# Designing a nanobody against a HicB-family protein

The starting design is a 118-residue nanobody (VHH) against a Bacteroidales HicB-family protein, a predicted nuclease of the RNase H fold. The target chain may be just one domain of it.

Target: MKAINIDTLEYKGYTGTVEFSVPDKCFHGRVLGITHLFTYEGNTFDELEEDFKGCIDDYLFDCEQEGVKPQKPFSGTLNIRIGSELHKNIALEARKKGETLNSFIKKALQKVML

Starting design: EVQLVESGGGLVQAGGSLRLSCAASGSILSNSYNRWYRQAPGKQRELVASIYMEGNINYVDSVKGRFTISRDNAENTLYLQMNSLKPEDTAVYYCWDRPSMLGPDEYWGQGTQVTVSS

Co-folded model of the target and the binder:
């Protein structure tokens, strides 16, 4: 897999963006790969990072208090629409190769990411 | 409906102290993510302090050691104690409430003016 050179923050398995707003003269970002839109901000990078960690900790705390399972970002599961013709063709090709559809698709995507 | 009402602003001389209050209705602040923001004339709004649901606290560098954020669960009120005030602290101060990280709602107060004279 190619290395992706994108400025991000990492905490407890969550990934967040790092952006600077010229109009607001502050750093801000959002957590990636989950359906809830968590944003965080700070006047310096250190403040941004602390707010990112705080937002993640609050999310996990809120999930625990509400009895809700926290979403894992980038779970490896996604829902896509590829049309019925392509769906049929890849299902038949996977069967021909003795693979599950999931394995066939995963290998194809890995090849593209090279 | 969540309503936030700030109070406690005013005119104070440099070196003085003020305590801002943010009374909440429709939200329970002890279970919330809260912030104080400020906006000086002609400037962008800036973060001042955050208090997280578990009680962890962060301050921006310009106010560390001088300002203290807190909550009073019995009064359902967010506070900002401001000590050693400087003219550059002059701004309209806003409280902010996010009742749940599981939902999208954020609420703002109307603001309270703090003026620090030299």
């Amino acid at each position: 897999m190619k290395a992706i050179n994108i400025d991000t923050l990492e905490y407890k398995g969550y990934t967040g963006t790092v952006e600077f707003s010229v109009p607001d003269k502050c750093f801000h970002g959002r957590v990636l790969g989950i359906t809830h839109l968590f944003t965080y901000e700070g006047n310096t990078f250190d403040e941004l990072e602390e707010d990112f960690k705080g937002c993640i900790d609050d999310y996990l705390f809120d999930c625990e208090q509400e009895g809700v399972k926290p979403q894992k970002p980038f779970s490896g599961t996604l829902n896509i629409r590829i049309g019925s013709e392509l769906h049929k063709n890849i299902a038949l090709e996977a069967r021909k190769k003795g693979e599950t559809l999931n394995s066939f698709i995963k290998k194809a995507l890995q090849k593209v990411m090279l | 409906e969540v309503q936030l009402v700030e109070s406690g602003g005013g005119l104070v001389q440099a070196g003085g102290s003020l305590r801002l209050s943010c009374a909440a209705s429709g939200s329970i602040l002890s279970n919330s993510y809260n912030r104080w923001y400020r906006q000086a004339p002609g400037k962008q709004r800036e973060l001042v302090a955050s208090i997280y649901m578990e009680g962890n606290i962060n301050y921006v560098d310009s106010v560390k050691g001088r300002f203290t954020i807190s909550r009073d669960n019995a009064e359902n009120t967010l506070y900002l104690q401001m000590n050693s005030l400087k003219p550059e602290d002059t701004a309209v101060y806003y409280c902010w409430d996010r009742p749940s990280m599981l939902g999208p709602d954020e609420y703002w107060g109307q603001g309270t003016q703090v003026t620090v004279s030299s």

Numbering is sequential along each chain, with no antibody scheme applied. All structures and effects on binding are computed, and none is measured.

The nanobody sits against an acidic helix and the neighbouring strand. Its Y33 (CDR1) and Y52 (CDR2) hydrogen-bond to target D51, while its R35 forms salt bridges with target E41 and D51. Binder M53, M101 and L102 pack further along the helix, around target D58, Y59, F61 and D62. Framework residues reach target D24, E41 and E47.

## R35H and R98Y

Under this variant, interaction with the target is predicted to be disfavoured. Before the replacements, R35 in CDR1 pairs with target E41 and D51, and R98 in CDR3 hydrogen-bonds to the backbone of target L37. Afterwards no reliable pose emerges. Losing positive charge against an acidic surface is a plausible cause, but neither replacement can be singled out.

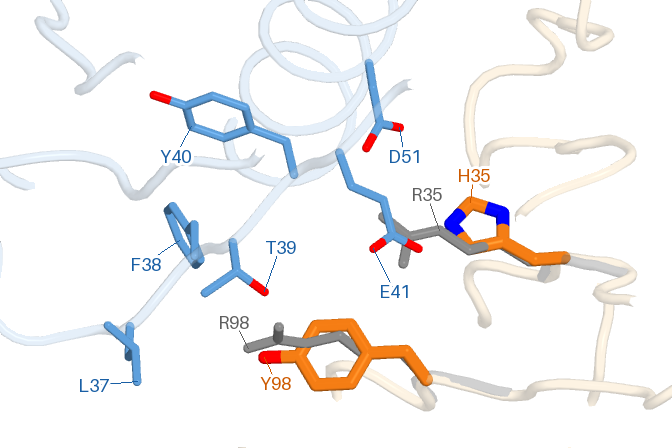
R35H and R98Y laid onto the earlier pose near target L37, E41 and D51, with old side chains gray, new ones orange and target residues blue. The close-ups each come from a single predicted structure, whose polar contacts are dashed; the discussion ignores those that don't recur across predictions.

## E54A and R98G

This pair weakens predicted affinity. Binder E54 in CDR2 only grazes target D58 and F61, whereas glycine at 98 removes the side chain of a residue bonded to the target backbone. The variant cannot be placed with confidence, so the starting design remains the running best.

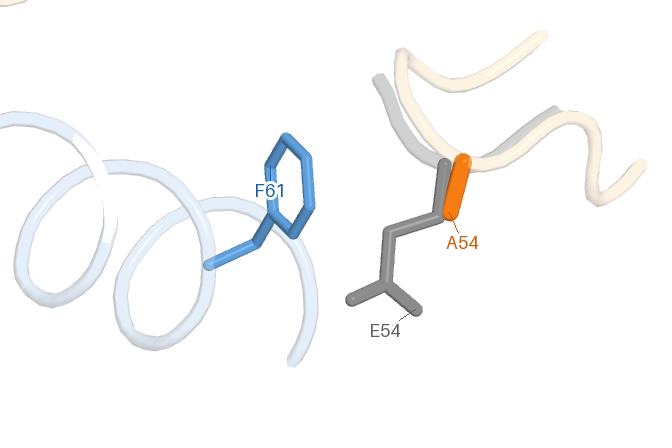
E54A laid onto the earlier pose beside target F61.

## E54R

E54R yields a binder expected to grip the target more firmly than the running best. The arginine forms a salt bridge and a backbone hydrogen bond with target D58, bonds to the backbone of target G54, and packs against target D57 and F61. Removing a negative charge beside these aspartates probably helps. E54R is carried forward.

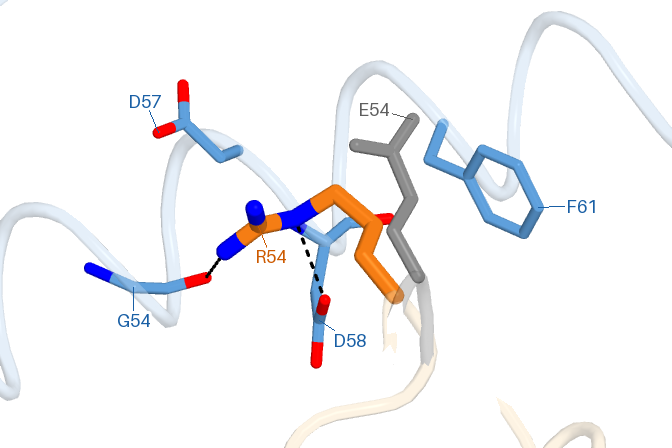
E54R with target G54, D57, D58 and F61.

## R98L

The R98L variant is modelled to engage the target less strongly than the running best. Leucine makes no lasting contact in place of the bond to target L37, and binder R54 loses its bond to target G54. Arginine's charge or its influence on CDR3 shape may matter here.

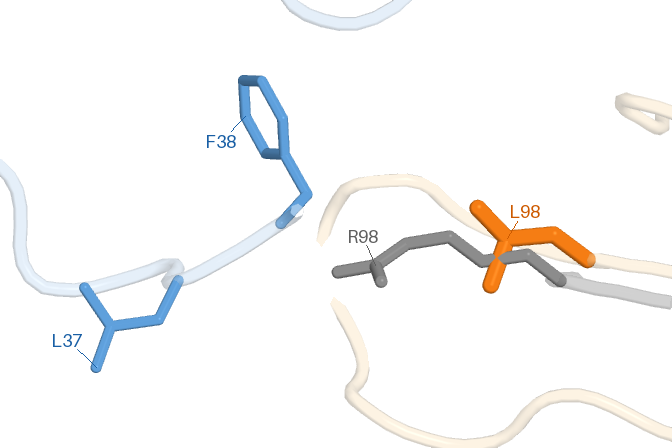
R98L with target L37 and F38.

## R35H and L102F

With these replacements, predicted interaction is strongly disfavoured, and no dependable pose remains. Histidine is shorter than R35 and mostly neutral, a poor substitute between target E41 and D51. Phenylalanine adds bulk in CDR3, where L102 lies against target Y59, D62, C63, E66 and V68. Both variants containing R35H lose ground, which casts suspicion on it without isolating it.

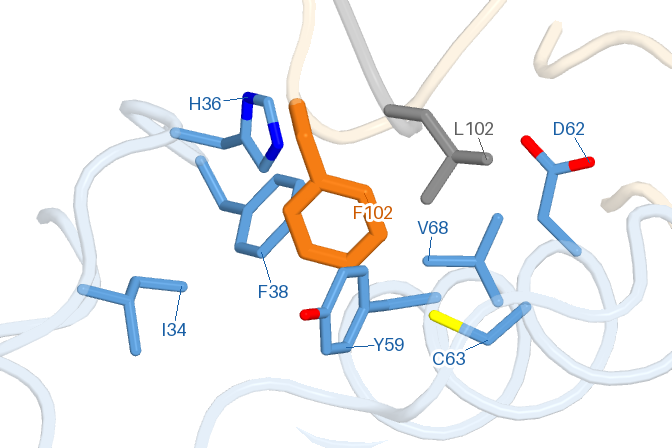
L102F laid onto the earlier pose among target H36, F38, Y59, D62, C63 and V68.

## M53K

M53K leaves predicted affinity about as it is. Lysine keeps this CDR2 position's backbone bond to target D58 and its packing on target D58, F61 and D62, and adds a salt bridge to D62. However, binder R54 loses its salt bridge and its bond to target G54, and binder S100 loses its bond to target D62. These may cancel the gain, and methionine stays.

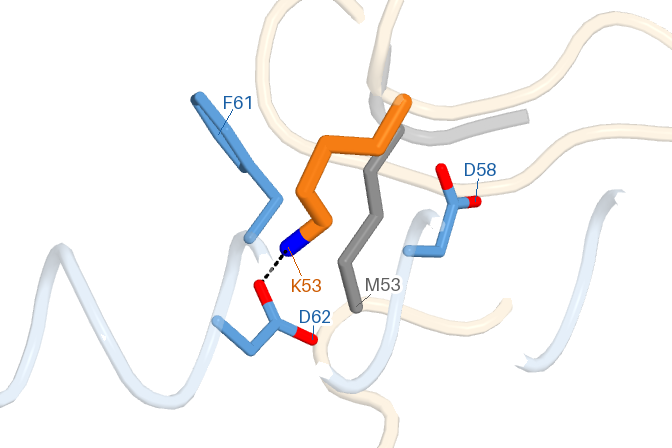
M53K with target D58, F61 and D62.

## P104G and E106D

This CDR3 pair yields a firmer predicted grip and becomes the running best. The contacts do not explain why. Position 104 makes no consistent contact before or after, position 106 loses a faint touch on target T39, and binder R98 gives up its bond to target L37. That bond is evidently dispensable. Glycine might let the loop settle differently, but the replacements are not tested separately.

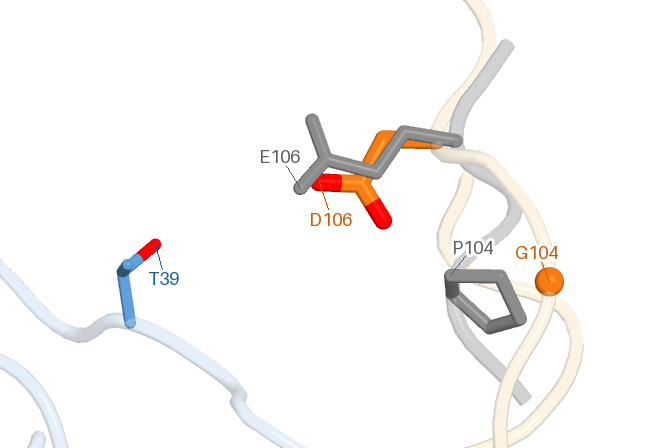
P104G and E106D near target T39.

## R54N and L102F

This variant is computed to engage the target about as strongly as the running best, and is not kept. Asparagine retains the backbone bond to target D58 and the packing on target F61, but not the salt bridge. Phenylalanine keeps leucine's contacts and adds packing on target H36 and V68, while binder S100 loses its bond to target D62. The site can apparently hold an aromatic ring, strengthening the suspicion against R35H.

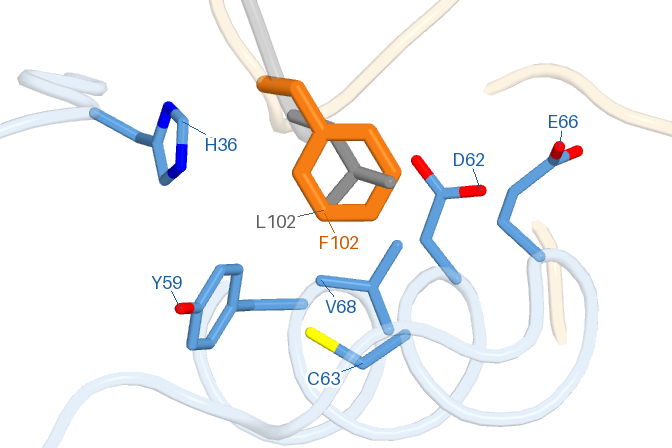
L102F with target H36, Y59, D62, C63, E66 and V68.

## R54S and N58R

Under this variant, predicted interaction is essentially unaffected. Serine gives up arginine's contacts and only brushes target D58. Elsewhere in CDR2, the new R58 turns a marginal contact with target E50 into packing and a salt bridge. The changes may offset each other, or both may matter little. Neither is carried forward.

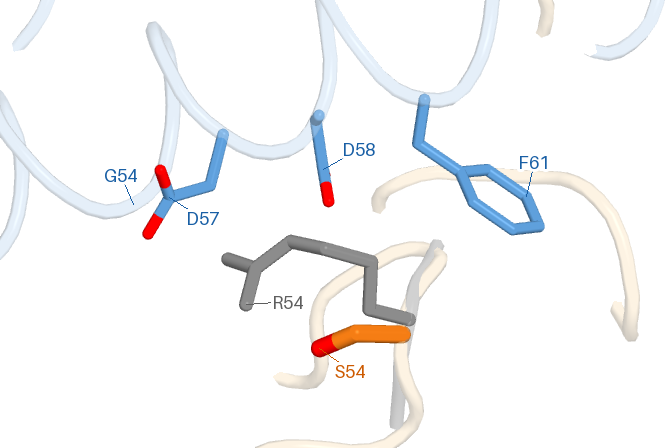
R54S with target G54, D57, D58 and F61.

## G103Y

G103Y leaves expected affinity roughly unchanged. The CDR3 glycine just reaches target H36, and tyrosine finds no stable partner. Binder L102 gains packing on target H36, while binder D61 loses its backbone bond to target E47. Glycine is retained.

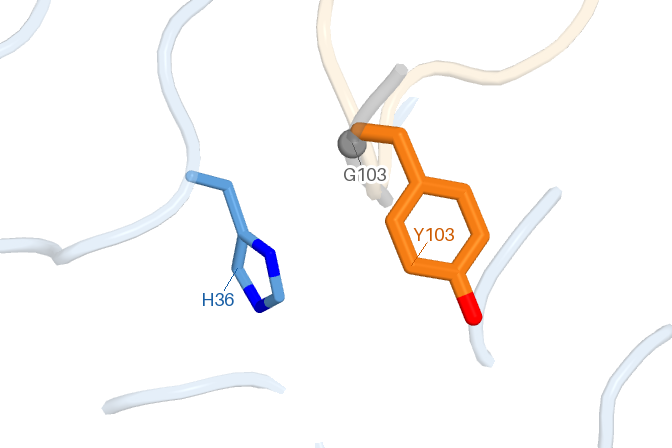
G103Y beside target H36.

## Y52T

Y52T yields a binder predicted to grip far less firmly, with no trustworthy pose. The CDR2 tyrosine hydrogen-bonds to target D51 and lies over target G54 and D58. A glycine in a helix leaves a shallow surface well suited to a flat ring. Threonine has a hydroxyl too, but probably lacks the reach to fill either role.

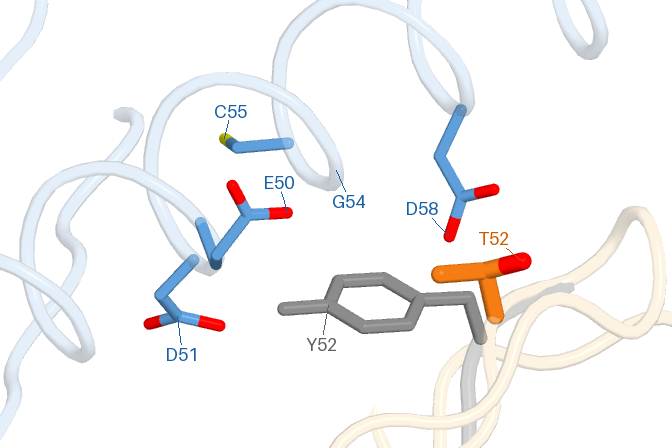
Y52T with target E50, D51, G54, C55 and D58.

## Y33Q and R54Y

This variant is modelled to engage the target more strongly, and both replacements are carried forward. Glutamine at 33 trades tyrosine's bond to target D51 and packing on target C55 for a hydrogen bond to target D58. Tyrosine at 54 loses the salt bridge but keeps the backbone bond to target D58, and spreads over target G54, D57, D58 and F61. Binder L102 also gains packing on target H36. This comparison cannot divide the credit.

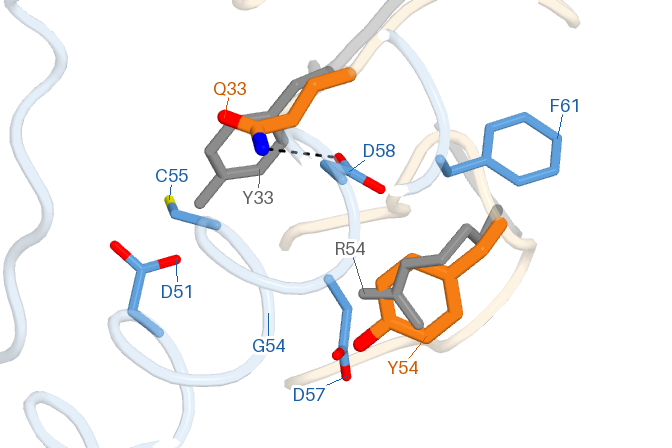
Y33Q and R54Y with target D51, G54, C55, D57, D58 and F61.

## Y52A

Under Y52A, interaction is predicted to be heavily disfavoured. Alanine can neither bond to target D51 nor cover target G54 and D58, and again no pose is convincing. Together with the threonine result, this marks Y52 as a likely anchor.

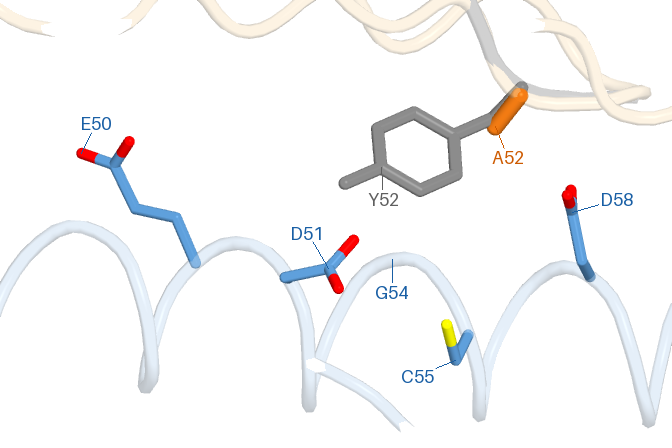
Y52A laid onto the earlier pose near target E50, D51, G54, C55 and D58.

## M53H

M53H weakens computed affinity. Histidine keeps the backbone bond to target D58 and the contact with target F61, and hydrogen-bonds to target D62, but no longer packs on either aspartate. Binder S100 loses its bond to target D62, and binder L102 comes away from target V68. A long, flexible chain such as methionine or lysine seems to fit better than this ring.

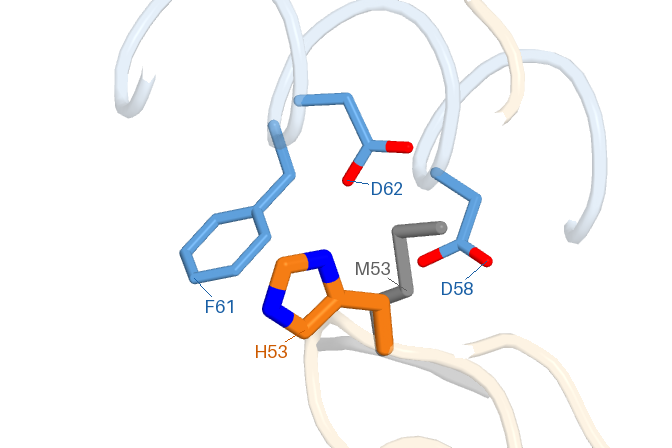
M53H with target D58, F61 and D62.

## Y54A

Y54A yields about the same predicted grip, although tyrosine's broad packing shrinks to a light touch on target D58. That packing therefore seems to contribute little, which hints that Y33Q supplied the earlier gain. It also suggests that E54R helped mainly by removing an acid. Tyrosine stays.

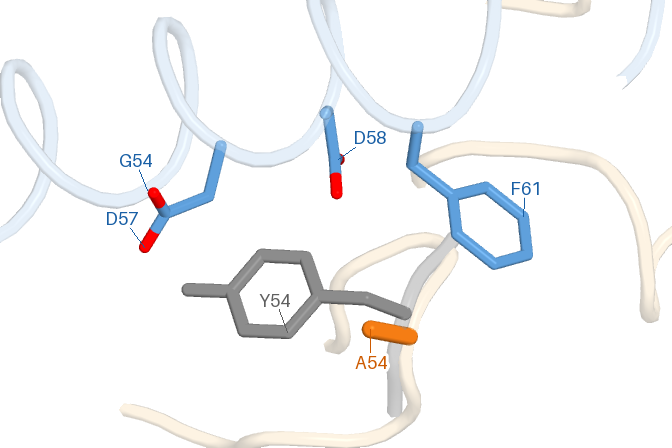
Y54A with target G54, D57, D58 and F61.

## L102Q

The L102Q variant is predicted to engage the target much less strongly. Leucine makes a backbone bond to target H36 and nestles among target H36, Y59, D62, E66 and V68, whereas glutamine holds no persistent contact. Since phenylalanine can be accommodated, this site appears to need a nonpolar side chain.

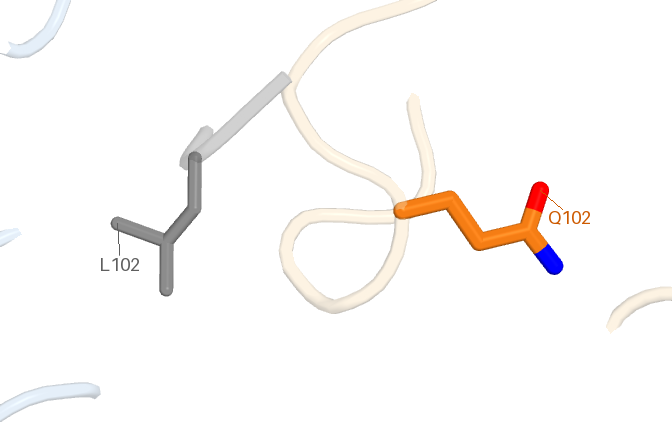
L102Q, with the earlier binder laid onto the variant's pose.

## Y54R and M101W

Under this pair, predicted interaction is sharply disfavoured, leaving no credible pose. Arginine replaces the ring lying on target F61, but has already served well at 54. Suspicion therefore falls on M101W, though it is not tested alone. The CDR3 methionine fits among target F38, C55, D58, Y59 and D62, where rigid tryptophan may be too large.

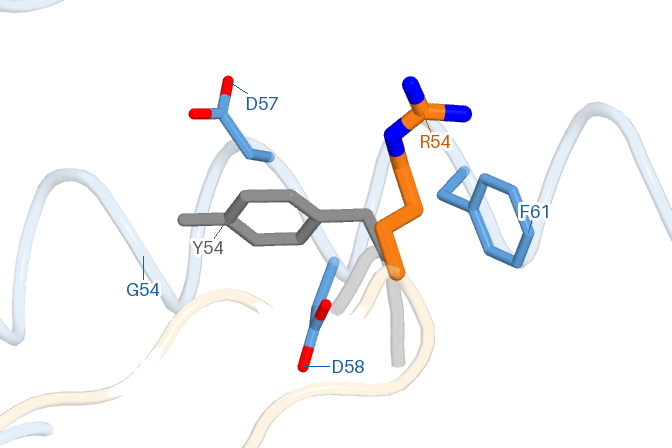
Y54R laid onto the earlier pose near target G54, D57, D58 and F61.

## The final design

The best design overall carries Y33Q, E54Y, P104G and E106D. It is predicted to bind far better than the start, with moderate confidence in the modelled interface.

Final sequence: EVQLVESGGGLVQAGGSLRLSCAASGSILSNSQNRWYRQAPGKQRELVASIYMYGNINYVDSVKGRFTISRDNAENTLYLQMNSLKPEDTAVYYCWDRPSMLGGDDYWGQGTQVTVSS

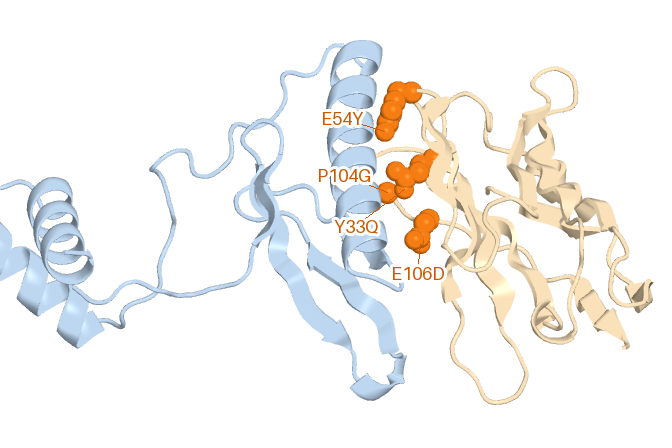
The final complex, with the target pale blue, the binder pale orange and side chains that differ from the start as orange spheres.

## What the target wants

The predictions favour a binder that covers the nonpolar patches of the acidic helix and offers hydrogen bonds to its carboxylates. The clearest requirements are tyrosine at binder 52, reaching target D51, and a hydrophobic residue at 102, against target H36, Y59 and V68. Long, flexible side chains suit binder 53 and probably 101. On less direct evidence, the predictions also favour arginine at 35 facing target D51, glutamine at 33 facing target D58, and the G104 and D106 pair. Binder 54 accepts varied neutral or positive residues.

The replacements to avoid are small residues at 52, glutamine at 102, histidine at 53, leucine for R98, an acid at 54, and probably histidine at 35 and tryptophan at 101. An extra salt bridge does not by itself ensure better predicted binding.